User: A lone tryptophan marks this site on the CSD domain-containing protein from Ensifer, alongside other aromatic residues and several arginines. How does a helical minibinder meet that surface?

Target sequence: MITGTIMRFDFNRGYGFVQPEDGSRAVYVDARALYRSGIKSIFPGQTFRFEIWKDEKGRIAARNLRL

Starting binder sequence: SREEQALSEILQAAEFAKEDPKVAAGVKQDLYEFLGIGPEEFKKTLEELAKDGSMSKKEVRAMAEAVLKLLKDDKDPRAKEIRKAVEEFLKENQ

Co-folded model of the target and the binder:
Amino acid sequence: MITGTIMRFDFNRGYGFVQPEDGSRAVYVDARALYRSGIKSIFPGQTFRFEIWKDEKGRIAARNLRL
Amino acid sequence: SREEQALSEILQAAEFAKEDPKVAAGVKQDLYEFLGIGPEEFKKTLEELAKDGSMSKKEVRAMAEAVLKLLKDDKDPRAKEIRKAVEEFLKENQ
């Protein structure tokens, strides 16, 4: 798992990005991933531990997020 | 740049829009807000992403095509401007 900070997220928009603490590229996260991780509310600047998921098409997203 | 970072994030989300209508709506709203820099600057930012960004030219092209699918048949003048800029980018950056 890696640690990052949510930069932009709004449940009304359904997506946002988590900036890894090591400075690497921000990772897409959506409300579905948050709900599956048991996260029902968030605030700007909140820190998460998460896993990077990559599909066959090369898309990258955050999964298994934990506070 | 800030513009490159912002556009790259919107484009990445566009590839997930087909799977989630809420994401699709959010991406469209974000594209309209980004268009505030103007269509020439929008296209220029796409070109910069394709050259030296953290993303490959192939990735940027796939994301650009996802935007066209999202905005297909949308009659909003902002959607038309975005489609025009993206279509020009795709023609010029085969």
């Amino acid at each position: 798992m890696i640690t990052g900070t949510i930069m932009r997220f709004d449940f009304n928009r359904g997506y946002g990005f988590v900036q890894p603490e090591d400075g690497s590229r921000a990772v897409y996260v959506d409300a579905r991933a948050l709900y599956r991780s048991g996260i029902k509310s968030i605030f700007p600047g909140q820190t998460f531990r998460f896993e990077i998921w990559k599909d066959e098409k090369g898309r990258i997203a955050a999964r298994n997020l934990r506070l | 740049s800030r513009e490159e970072q912002a556009l790259s994030e919107i484009l990445q989300a566009a590839e997930f829009a087909k799977e989630d209508p809420k994401v699709a709506a959010g991406v469209k709203q974000d594209l309209y807000e980004f268009l505030g820099i103007g269509p020439e600057e929008f296209k220029k930012t796409l070109e910069e992403l394709a050259k030296d960004g953290s993303m490959s030219k192939k990735e940027v092209r796939a994301m650009a095509e996802a935007v066209l699918k999202l905005l297909k048949d949308d009659k909003d003048p902002r959607a038309k401007e975005i489609r025009k800029a993206v279509e020009e980018f795709l023609k010029e950056n085969q």

Model: All structures and outcomes here are computed predictions, not measurements. The binder's first helix lies across the target's strands, with F16 against target Y28, W53, R59 and A61. Its second helix covers target Y15 and the loop bearing R13. Each mutant is compared with the parent, the best design so far.

User: Do Q5F, E9I and V23M together weaken or strengthen the predicted association with the target?

Model: They are predicted to weaken it greatly, leaving no reliable pose. In the first helix, Q5 only grazes target A26, while E9 pairs with target R8 and rests on F17. V23, in the second, lies against target Y15. Isoleucine cannot form that salt bridge and methionine may crowd the tyrosine, but their effects cannot be separated.

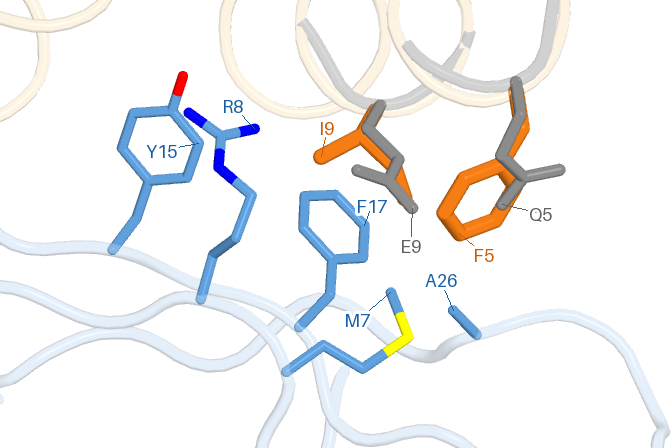
Binder E9I and Q5F are overlaid on the parent's pose near target R8, F17 and A26, with old side chains gray, new ones orange and target residues blue. Each close-up shows one of several predicted models, with close polar atoms joined by dashes; the text follows the consensus of the predictions, so the two can differ.

User: What happens to predicted binding with G26Q and V27Q?

Model: It probably deteriorates sharply, and no dependable complex emerges. Both sit in the second helix, where G26 brushes target R13 and Y15, and V27 packs against Y15. Two longer, polar side chains may fit poorly where a compact valine meets the ring.

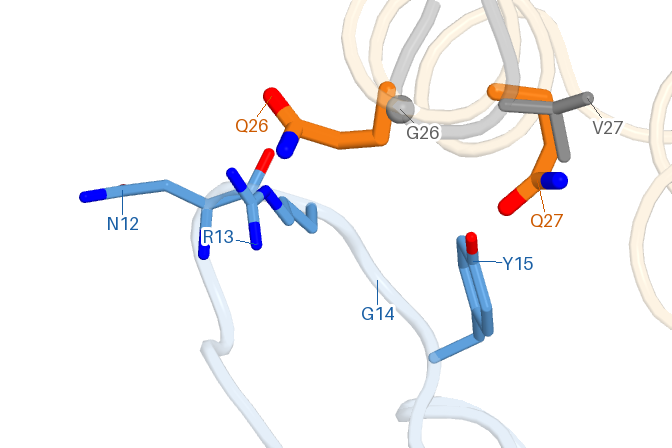
Binder G26Q and V27Q are overlaid on the parent's pose beside target R13 and Y15.

User: Is the I10R, E19F, S54N mutant predicted to be worse at binding than the parent?

Model: Yes, far worse in the prediction, with no settled pose. I10 and the loop residue S54 have only marginal contact with target Y15 and R25, respectively, but E19 forms a salt bridge with target R59. Removing that acid while adding an arginine plausibly suits this positive surface badly.

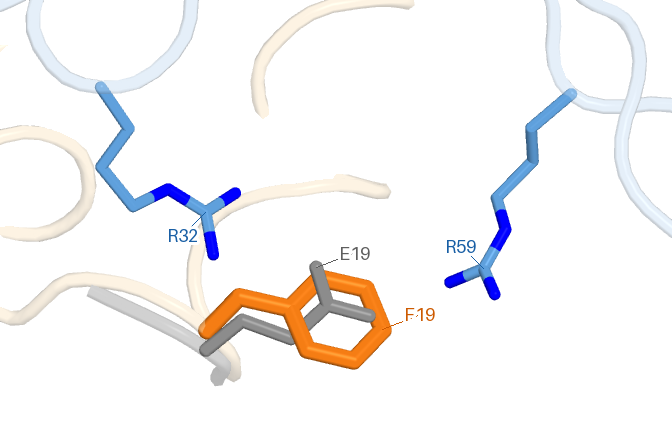
Binder E19F is shown with target R32 and R59.

User: Would F16Y, E19Y and S54E improve, impair or maintain modelled binding?

Model: They likely impair it. Y16 keeps target Y28 and hydrogen bonds to the I60 backbone, but gives up phenylalanine's packing against W53, R59 and A61. Y19 merely grazes target R32 and R59, and E54 stays peripheral at R25. The new hydrogen bond seems poor compensation for the lost packing and salt bridge.

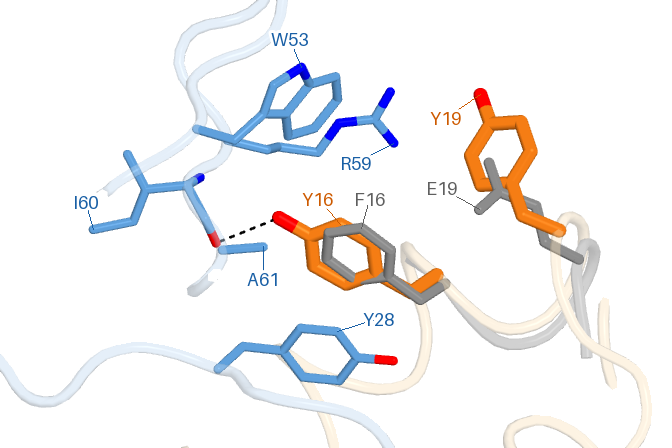
Binder F16Y and E19Y are shown with target Y28, W53, R59 and I60.

User: Relative to the parent, would F16V with E33Y be expected to raise or lower binding?

Model: It is predicted to lower it greatly, with no credible pose. Valine is probably too short to span the patch around target Y28 and W53 that F16 covers. Tyrosine also removes the charge with which E33, in the second helix, pairs with target R13.

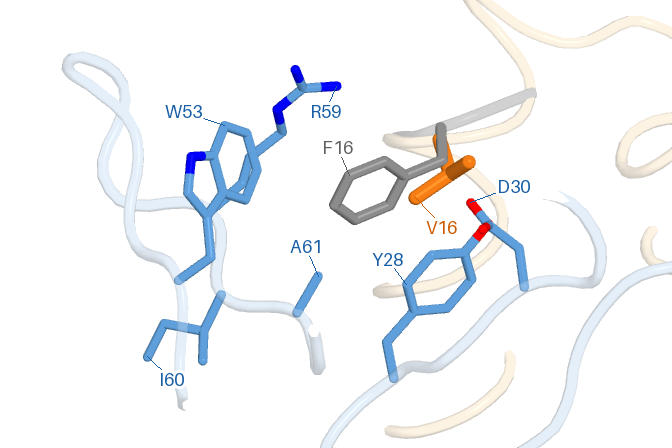
Binder F16V is overlaid on the parent's pose among target Y28, W53, R59 and A61.

User: Do E15D and E19S weaken or strengthen the modelled association?

Model: They are expected to weaken it. D15, in the first helix, retains both the packing and the backbone hydrogen bond to target R59. S19 loses the salt bridge to that arginine and only skims target R32, making it the likelier cause, though neither mutation appears alone.

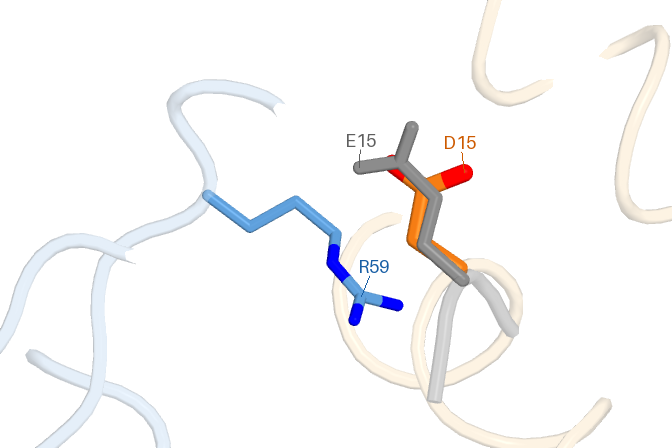
Binder E15D is shown beside target R59.

User: What happens when the binder carries E9W, V27M and D30W?

Model: Predicted binding deteriorates severely, and the binder finds no reliable placement. Binder D30 normally packs and pairs with target R13 while hydrogen bonding to Y15. The tryptophans remove both that acid and the one facing target R8, and their bulk, with a longer residue at 27, may obstruct the fit.

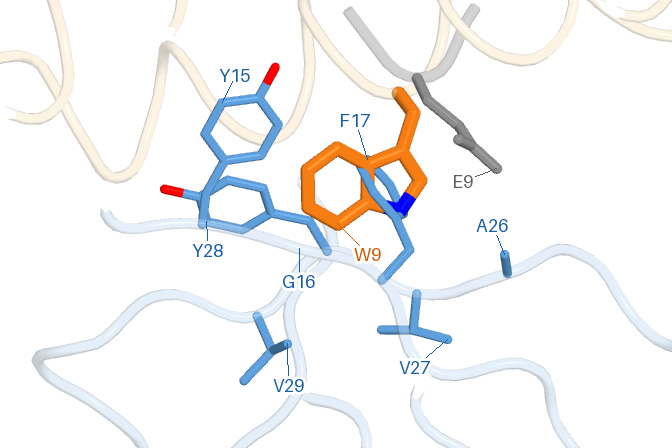
Binder E9W is overlaid on the parent's pose near target Y15, F17 and Y28.

User: Is A13L with E19L worse than the parent?

Model: Yes, it is modelled as much worse, without a trustworthy pose. A13 tucks from the first helix against target Y15 and Y28, where leucine may be too large. L19 also cannot pair with target R59.

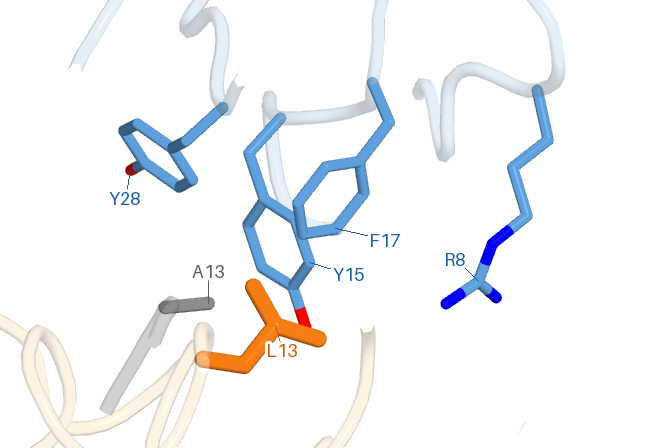
Binder A13L is shown with target Y15, F17 and Y28.

User: Would A13S and F16A improve, impair or maintain predicted binding?

Model: They likely impair it heavily, leaving the pose unresolved. Serine puts a hydroxyl where alanine meets target Y15 and Y28, and A16 lacks the ring that reaches target W53. Together they probably strip much of the interface's nonpolar center.

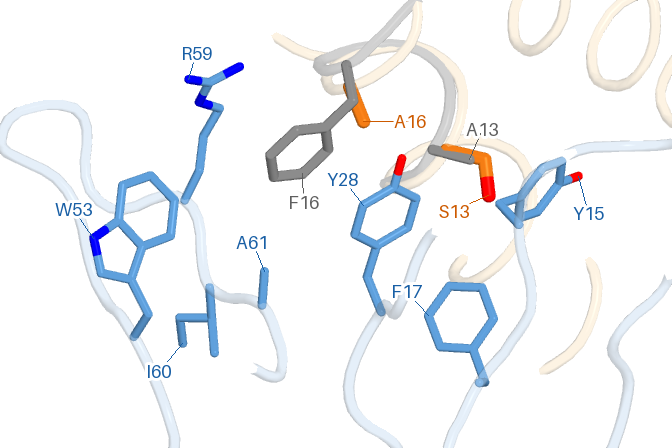
Binder F16A and A13S are overlaid on the parent's pose near target Y15, Y28 and W53.

User: Would E9Q with M55D be expected to raise or lower binding?

Model: Raise it, most likely, so this mutant becomes the parent. Q9 still rests on target F17 but loses the salt bridge to R8, and binder E33 loses its bridge to target R13. In the loop, M55 grazes target R25, whereas D55 has no steady contact. These contacts do not explain the gain.

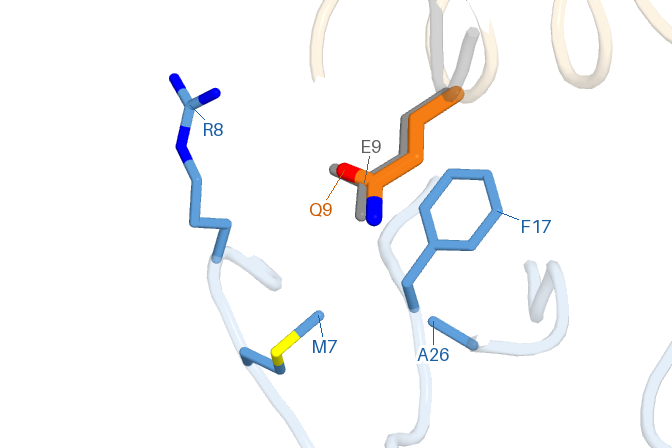
Binder E9Q is shown with target R8 and F17.

User: Do E15Q and L49I weaken or strengthen the computed association?

Model: They are predicted to strengthen it, and both carry forward. Q15 keeps glutamate's packing and backbone hydrogen bond with target R59, so a charge seems unnecessary here. Position 49, in the third helix, has no lasting target contact either way. Binder D30 picks up packing against target R13, which may help, but neither mutation can take sole credit.

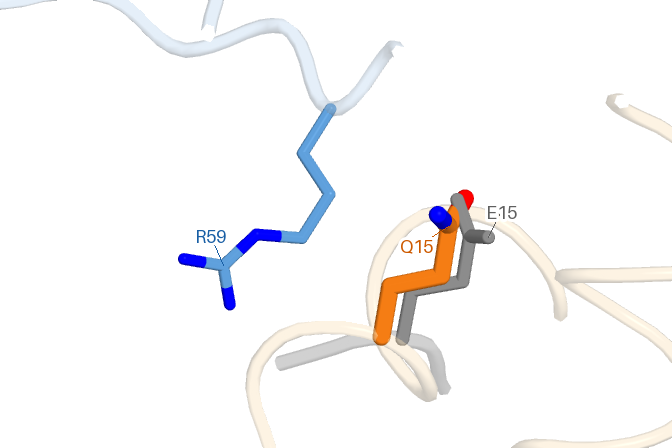
Binder E15Q is shown beside target R59.

User: What happens to modelled binding with Q12F, E19K and D20Q?

Model: It probably deteriorates a great deal. F12, in the first helix, adds target Y28 to the existing F17 contact. In the loop, Q20 turns a glancing contact with target R32 into packing, and it hydrogen bonds to the target's D30. However, K19 loses the R59 bridge and places a positive charge near arginines. Binder F16 also leaves target W53, and binder D30 stops packing against R13. These losses apparently outweigh the additions.

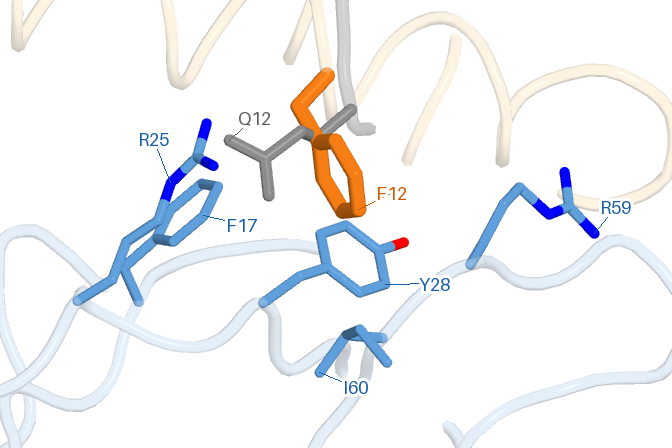
Binder Q12F is shown with target F17 and Y28.

User: Is K22R with D30H worse than the parent?

Model: Yes, predicted to be far worse. K22, in the second helix, hydrogen bonds to the target F11 backbone and lies against G14, while R22 makes only glancing contacts. H30 packs and hydrogen bonds with target R13 and Y15 but lacks the salt bridge, which may matter more. Binder F16 again loses target W53.

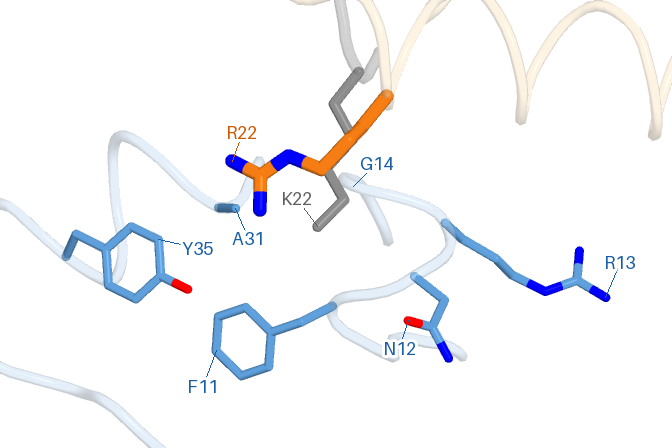
Binder K22R is shown near target F11, R13 and G14.

User: Would Q12I and F16M improve, impair or maintain computed binding?

Model: They likely impair it substantially. I12 reaches target Y28 as well as F17, but M16 holds only Y28 and R59, losing W53 and A61. A flexible chain seems unable to cover this patch as a flat ring does.

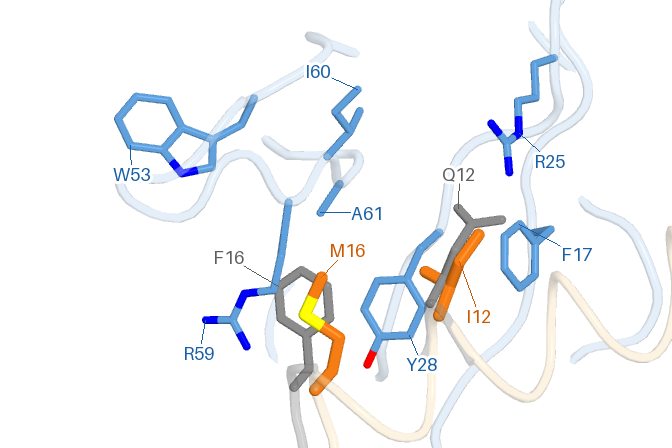
Binder F16M and Q12I are shown with target F17, Y28, W53 and R59.

User: Would Q12E, A13R and V23A be expected to raise or lower binding?

Model: They are predicted to lower it steeply, with no convincing pose. Arginine brings length and charge to alanine's close contact with target Y15 and Y28. E12 puts another charge beside target F17, and A23 offers Y15 less surface than valine does. Any of these could contribute.

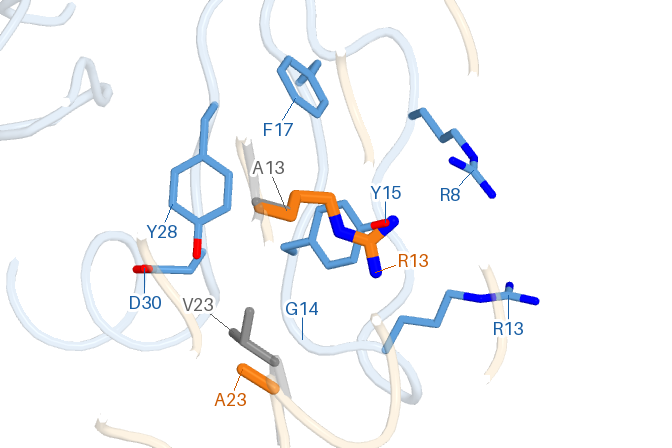
Binder A13R and V23A are overlaid on the parent's pose near target Y15 and Y28.

User: Do K22I, G26H and A50L weaken or strengthen the modelled association?

Model: They strengthen it in the prediction, making this the new parent. H26 packs against target R13 and hydrogen bonds to its backbone, where glycine hardly reaches. That plausibly offsets two losses: binder D30 no longer packs against R13, and I22 gives up lysine's contacts with target F11 and G14, only skimming the loop. Position 50, in the third helix, stays clear of the target. No mutant isolates the cause.

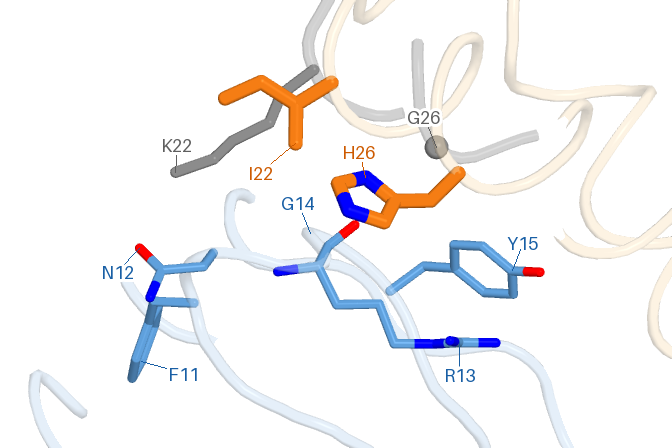
Binder K22I and G26H are shown with target F11, R13, G14 and Y15.

User: What happens to predicted binding with E19F and V23I?

Model: It probably deteriorates. I23 keeps valine's contact with target Y15. In this parent E19 bridges both target R32 and R59, whereas F19 only leans on R59. Binder K18 now sits near that like charge, and Q15 and H26 lose their backbone hydrogen bonds. The missing acid is the likelier culprit.

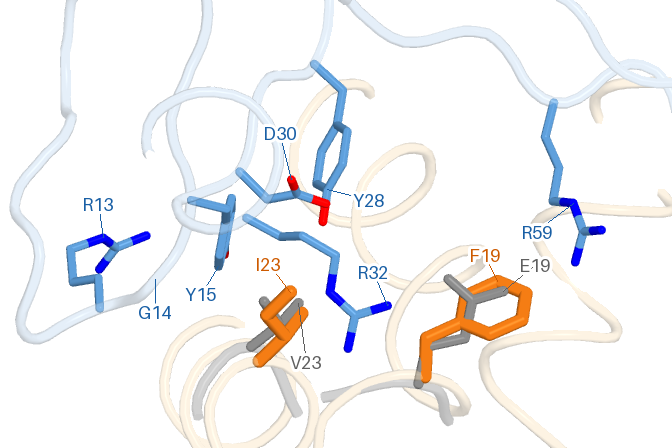
Binder V23I and E19F are shown with target Y15, R32 and R59.

User: Is the Q9I, F16Y, I22K mutant worse than the parent?

Model: Yes, far worse by prediction, and the pose shifts. I9 retains target F17 but cannot make the hydrogen bond that Q9 forms with R8 in this parent. Y16 keeps target Y28 and R59 while losing W53 and A61, and the restored K22 only brushes target F11 and N12. Tyrosine's extra hydroxyl again appears to fit poorly.

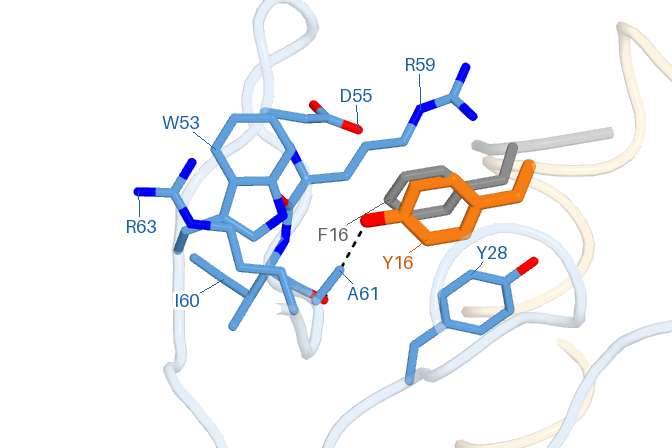
Binder F16Y is shown among target Y28, W53, R59 and A61.

User: Would I22K and D30S be expected to improve, impair or maintain binding?

Model: They likely impair it severely, with no reliable pose. Serine cannot reproduce binder D30's salt bridge to target R13 and may be too short to hydrogen bond with Y15. Since I22 makes little contact and earlier parents tolerate lysine there, D30S is the stronger suspect.

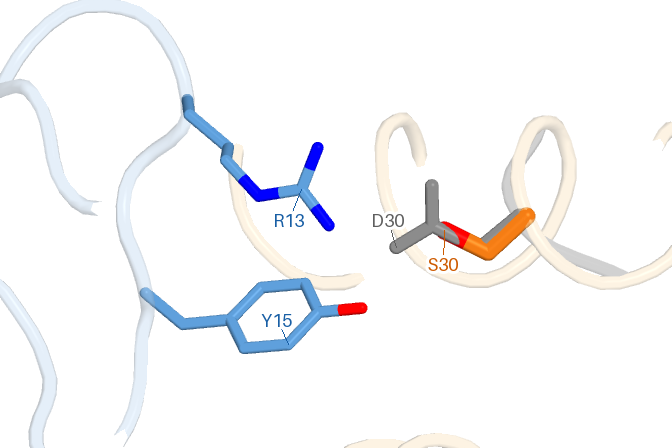
Binder D30S is overlaid on the parent's pose beside target R13 and Y15.

User: Which design comes out best overall?

Model: The one carrying E9Q, E15Q, K22I, G26H, L49I, A50L and M55D. It is predicted to bind far better than the start, with a confidently modelled interface in which binder D55 now forms a salt bridge with target R25.

Final binder sequence: SREEQALSQILQAAQFAKEDPIVAAHVKQDLYEFLGIGPEEFKKTLEEILKDGSDSKKEVRAMAEAVLKLLKDDKDPRAKEIRKAVEEFLKENQ

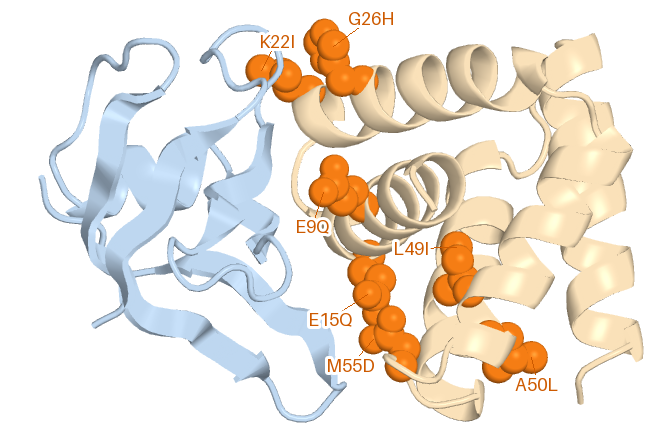
The final complex shows the target in pale blue and the binder in pale orange, with side chains that differ from the start as orange spheres.

User: What does this target want from a binder?

Model: The predictions favor a close-fitting nonpolar center flanked by partners for the arginines. Binder F16 covers target Y28, W53, R59 and A61, small A13 fits against Y15 and Y28, and V23 and V27 rest on Y15. Acids suit binder position 19, facing target R32 and R59, and position 30, facing R13 and Y15. Neutral glutamines serve at 9, 12 and 15, along target R8, F17 and R59, and histidine at 26 adds a hold on the R13 loop.

Every mutant that replaces A13, F16, E19 or D30 of the binder is predicted to bind worse, even when it gains other contacts. Because mutations come in groups, individual roles remain inferences, but the predictions favor avoiding bulk at 13, substitutes for phenylalanine at 16, loss of the acids at 19 and 30, and added positive charge near the target's arginines.